# An antibody Fv against an XVIPCD domain

A phenylalanine on a beta strand offered this site its most distinctive feature, an aromatic ring flanked by a histidine, valines and a polar loop. The target was an XVIPCD domain-containing protein from Xanthomonadaceae, possibly just one domain of it. All structures and binding effects here were computed, not observed.

Target: MPGREHPLFEQAMRGLDKLGPEAGGYRNDDEKERIAGALALSAQESTPPLKEIHDVVASKVNGNLFAVWTNPGNNMDMMHTNVDKAQAVNQPLPDSLARLDVAAQNNAQQQDQDQQQAQNRNASAARMA

Starting Fv: VH: EVQLVESGGGLVQPGGSLRLSCAASGFYLEIFDTHWVRQAPGKGLEWVSAIENLDDTTYYADSVKGRFTISRDNSKNTLYLQMNSLRAEDTAVYYCARSTFRSSGSSNLILVWGQGTLVTVSS VL: DIQMTQSPSSLSASVGDRVTITCQASQDISNYLNWYQQKPGKAPKLLIYDADNLQTGVPSRFSGSGSGTDFTFTISSLQPEDIATYYCQQGLEYPVTFGQGTKVEIK

Numbering runs sequentially along each chain, not by an antibody scheme. Each design was made from, and compared with, the best so far, called the working design.

## Heavy E30T and F101Y

With heavy E to T at position 30 and F to Y at position 101, the Fv was predicted to bind far worse. E30, in CDR-H1, had hydrogen-bonded to target N62 and leaned on F66. F101, in CDR-H3, had covered target D55, V57, V68 and M78. No reliable pose emerged, and neither mutation could be singled out.

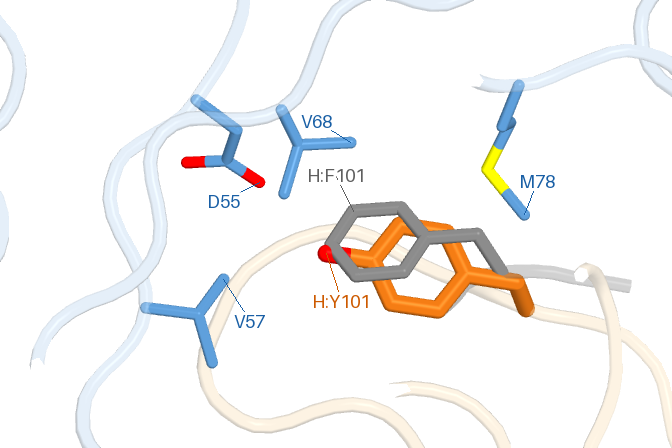
Heavy F101Y by target D55, V57, V68 and M78, with the old side chain gray, the new one orange and the target blue. Here and below, any dashes link polar atoms that lie close in one sampled model; some don't hold up in repeat predictions, and the text doesn't count them.

## Heavy E30Q and L54D

Given heavy E to Q at position 30 and L to D at position 54, the modelled complex was much less stable. L54, in CDR-H2, had nestled against target V57, A58, S59 and F66, its backbone hydrogen-bonded to that of K60. The binding mode became uncertain. Burying a carboxylate there was plausibly costly, but position 30 also lost its charge.

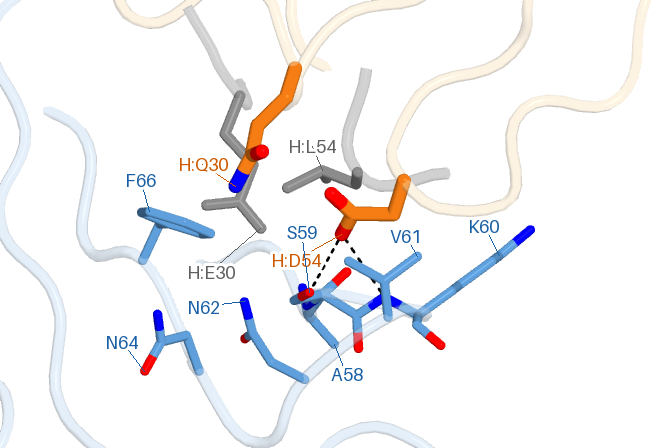
Heavy L54D and E30Q with target A58 through N62, N64 and F66.

## Heavy R98G

Heavy R to G at position 98 was expected to weaken binding greatly. R98 had made no lasting target contact, so contacts did not explain why the Fv failed to settle into a pose. Sitting at the base of CDR-H3, the arginine may have braced that loop.

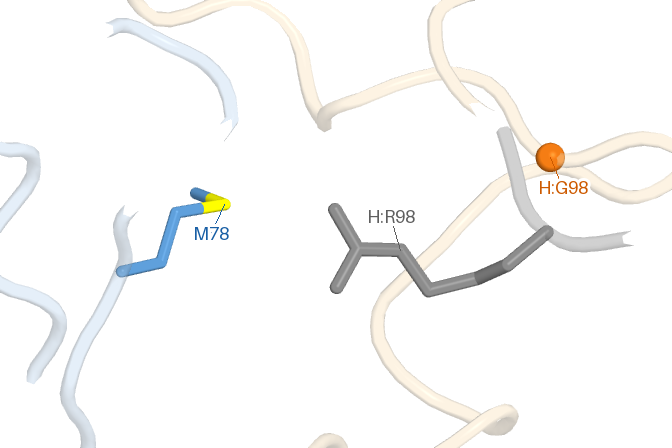
Heavy R98G near target M78.

## Heavy Y28H

In the modelled complex, heavy Y to H at position 28 bound more favorably, and this became the working design. Like the tyrosine, the histidine lay against target F66 and H80, with a backbone hydrogen bond to H80. The smaller ring may have fitted better, though the unchanged contacts gave no clear reason.

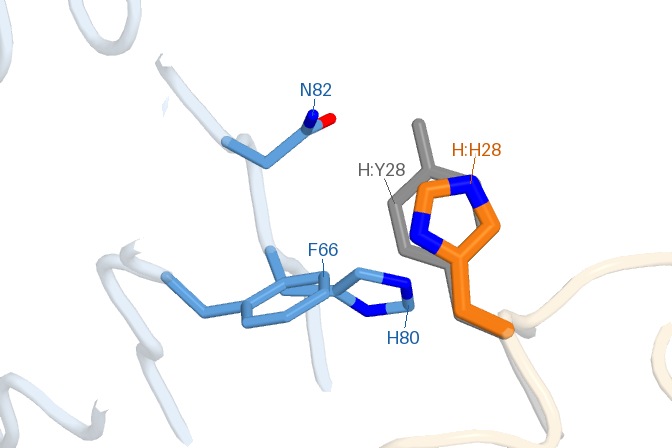
Heavy Y28H beside target F66, H80 and N82.

## Heavy D55G and F101Y

Heavy D to G at position 55 with F to Y at position 101 came out as probably tighter in the predictions, and both were carried forward. G55 gave up the aspartate's salt bridge to target K60, only grazing K60 and V61. Y101 no longer packed against target V57 but kept V68 and M78 and hydrogen-bonded to target D55, as suits a ring with a polar tip. Heavy H28 also gained a hydrogen bond to target N82.

Credit could not be divided, but Y101 was tolerated here, making T30 the likelier problem in the first design.

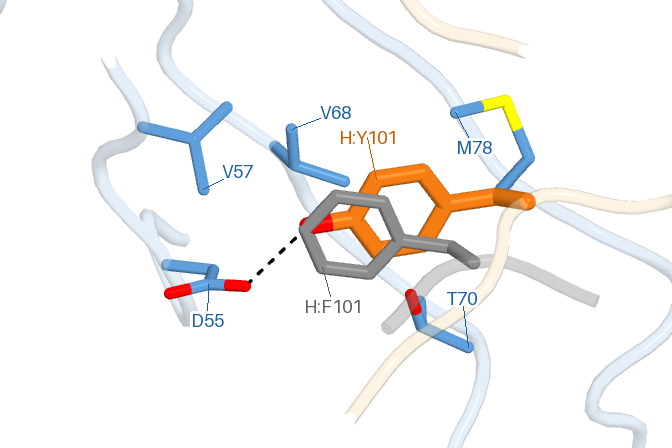
Heavy F101Y among target D55, V57, V68, T70 and M78.

## Heavy E30R

If heavy E went to R at position 30, predicted binding was far worse. In the working design, E30 hydrogen-bonded to target S59, N62 and N64 while resting on F66. Arginine, longer and a donor rather than an acceptor, presumably could not reproduce that network, and no dependable pose was found.

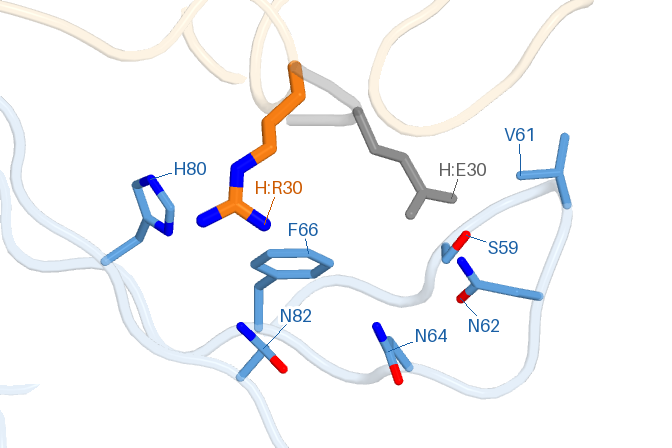
Heavy E30R with target S59, V61, N62, N64, F66, H80 and N82.

## Heavy H28W and D56H

Once the Fv acquired heavy H to W at position 28 and D to H at position 56, the computed complex was much less stable. H28 had engaged target F66, H80 and N82, and D56 had rested on V61. The new Fv could not be placed with confidence. Tryptophan may have been too bulky, but the CDR-H2 mutation could equally have contributed.

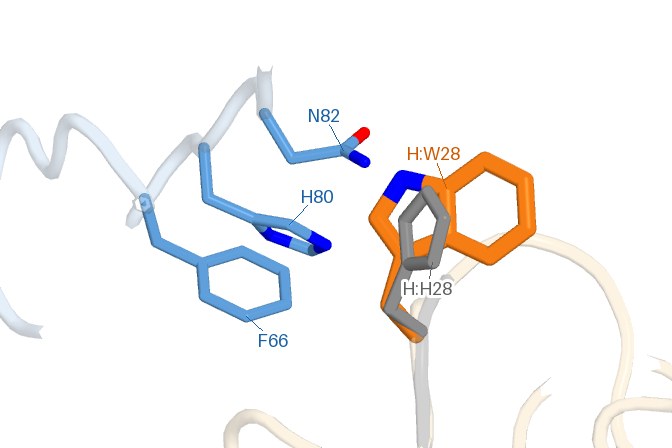
Heavy H28W, laid onto the earlier design's pose, by target F66, H80 and N82.

## Heavy E30Y and light Y49W

There was reason to expect much weaker binding from heavy E to Y at position 30 with light Y to W at position 49. The first removed the carboxylate serving target S59, N62 and N64, and the second enlarged a framework ring that lay against target M76. Either could have accounted for the ill-defined pose.

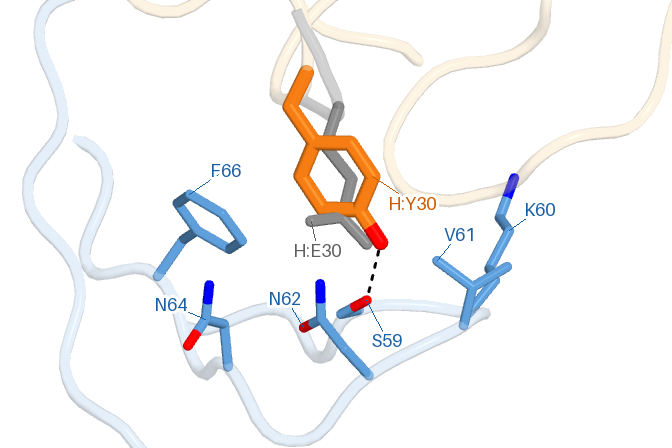
Heavy E30Y facing target S59 through N62, N64 and F66.

## Heavy L29I

Heavy L to I at position 29 bound about as favorably as the working design in the models, and was not kept. Neither isomer touched the target steadily. Neighboring heavy H28 lost its packing against target H80 and its hydrogen bond to N82, suggesting those contacts were not decisive.

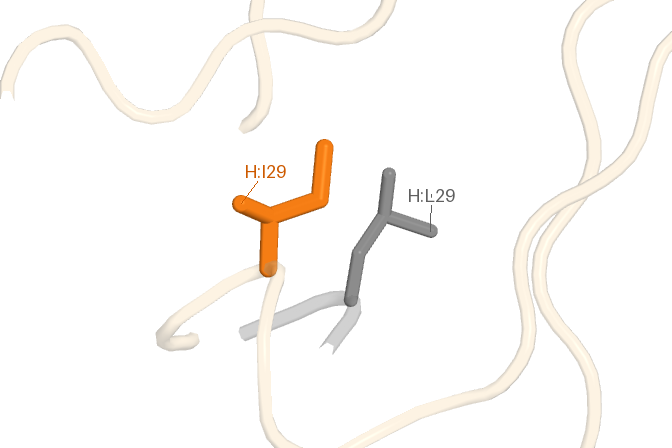
Heavy L29I, with no target residue close enough to draw.

## Heavy E30Y and light Q55F

Heavy E to Y at position 30 with light Q to F at position 55 was predicted to be far looser. Light Q55, in CDR-L2, had only brushed target M76, whereas heavy E30 had held a hydrogen-bond network. That made the missing glutamate the likelier, though unproven, reason that no convincing pose formed.

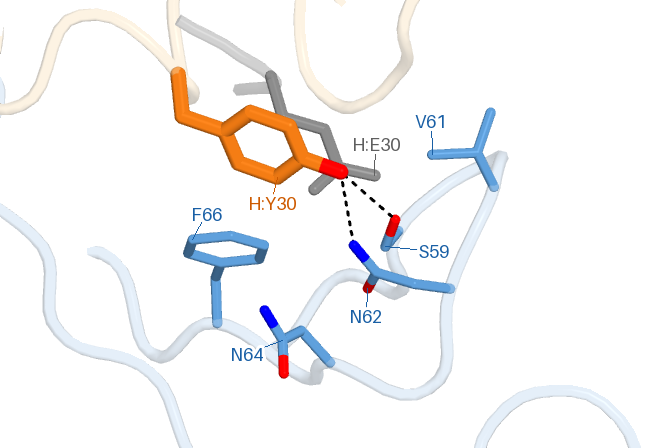
Heavy E30Y near target S59, V61, N62, N64 and F66.

## Heavy I31N

With heavy I to N at position 31, the Fv was expected to bind far worse. The isoleucine had sat against target F66 and H80. A polar amide was probably a poor partner for those rings, and the model found no secure placement.

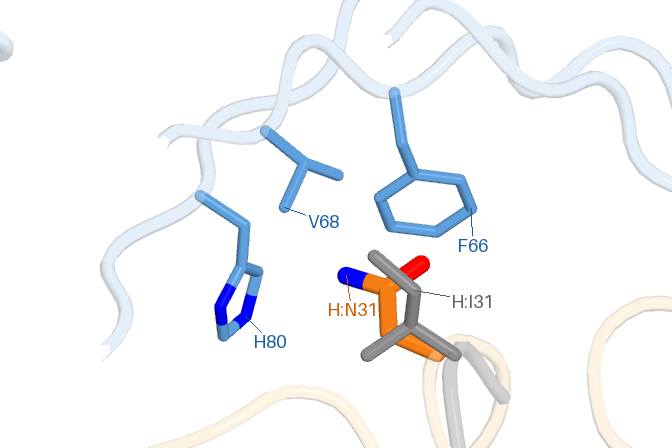
Heavy I31N, laid onto the earlier design's pose, by target F66, V68 and H80.

## Heavy L54A and T100P

Heavy L to A at position 54 with T to P at position 100 made the predicted complex much less stable. A54 merely skimmed target K60 and V61, losing leucine's backbone hydrogen bond and its packing against V57, A58, S59 and F66. P100 met target M76 more fully than threonine had, and heavy E30 gained packing against target S59. The vacated leucine site probably outweighed these gains, although proline could also have strained CDR-H3.

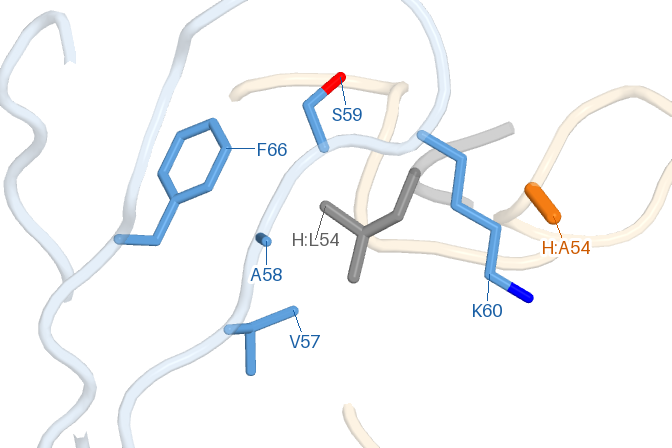
Heavy L54A with target V57 through K60 and F66.

## Heavy I31F

Heavy I to F at position 31 was expected to make binding much weaker. Isoleucine's fit against target F66 and H80 gave way to an unresolved pose. Since asparagine had also fared badly, this spot seemed to need a particular shape as well as hydrophobicity.

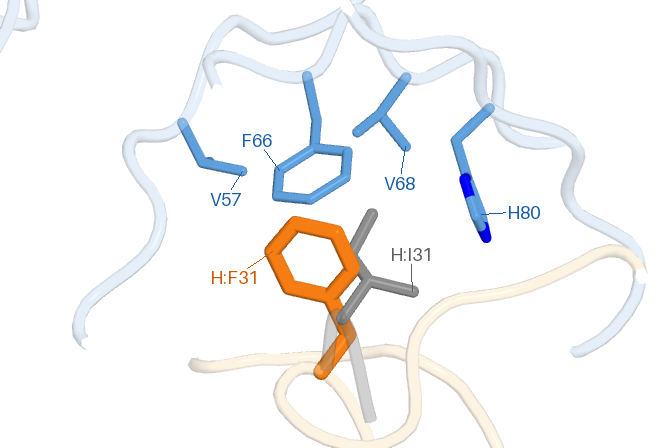
Heavy I31F among target V57, F66, V68 and H80.

## Heavy N53K and L109I

In the models, heavy N to K at position 53 with L to I at position 109 bound more favorably, and both were kept. Position 53 made no steady target contact before or after, and I109 added only a glancing touch on target M76. The contacts did not explain the gain.

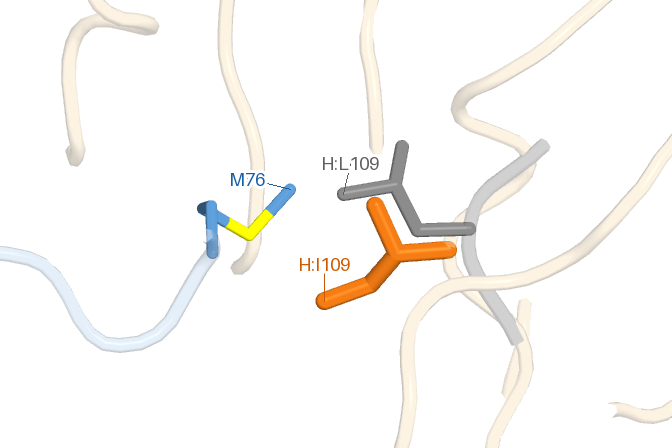
Heavy L109I near target M76.

## The final design

That last design was the best overall, predicted to bind far better than the start, with a confidently modelled interface. It carried heavy Y28H, N53K, D55G, F101Y and L109I, and an unchanged light chain.

Final Fv: VH: EVQLVESGGGLVQPGGSLRLSCAASGFHLEIFDTHWVRQAPGKGLEWVSAIEKLGDTTYYADSVKGRFTISRDNSKNTLYLQMNSLRAEDTAVYYCARSTYRSSGSSNIILVWGQGTLVTVSS VL: DIQMTQSPSSLSASVGDRVTITCQASQDISNYLNWYQQKPGKAPKLLIYDADNLQTGVPSRFSGSGSGTDFTFTISSLQPEDIATYYCQQGLEYPVTFGQGTKVEIK

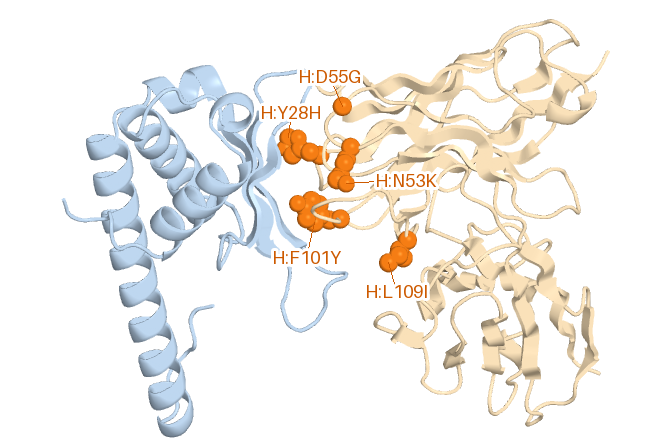
The final complex, target pale blue and Fv pale orange, with side chains that differ from the start as orange spheres.

## What this target wants

The predictions favored surrounding target F66 with a compact ring at heavy 28, glutamate at heavy 30 to hydrogen-bond with S59, N62 and N64, and aliphatic side chains at heavy 31 and 54, namely isoleucine and leucine. Heavy Y101 suited the spot where target V68 and M78 meet D55. Heavy F32 covered target M78, and heavy T100, heavy L111 and light Y49 gathered around M76. Light Y49 and T56 hydrogen-bonded to target N75 and N74, while the salt bridge to K60 appeared dispensable.

The models argued against replacing heavy E30, making heavy 31 polar or aromatic, and cutting heavy R98 back to glycine. Shrinking or charging heavy 54 and enlarging heavy 28 also looked unfavorable, though those mutations were only tried alongside others.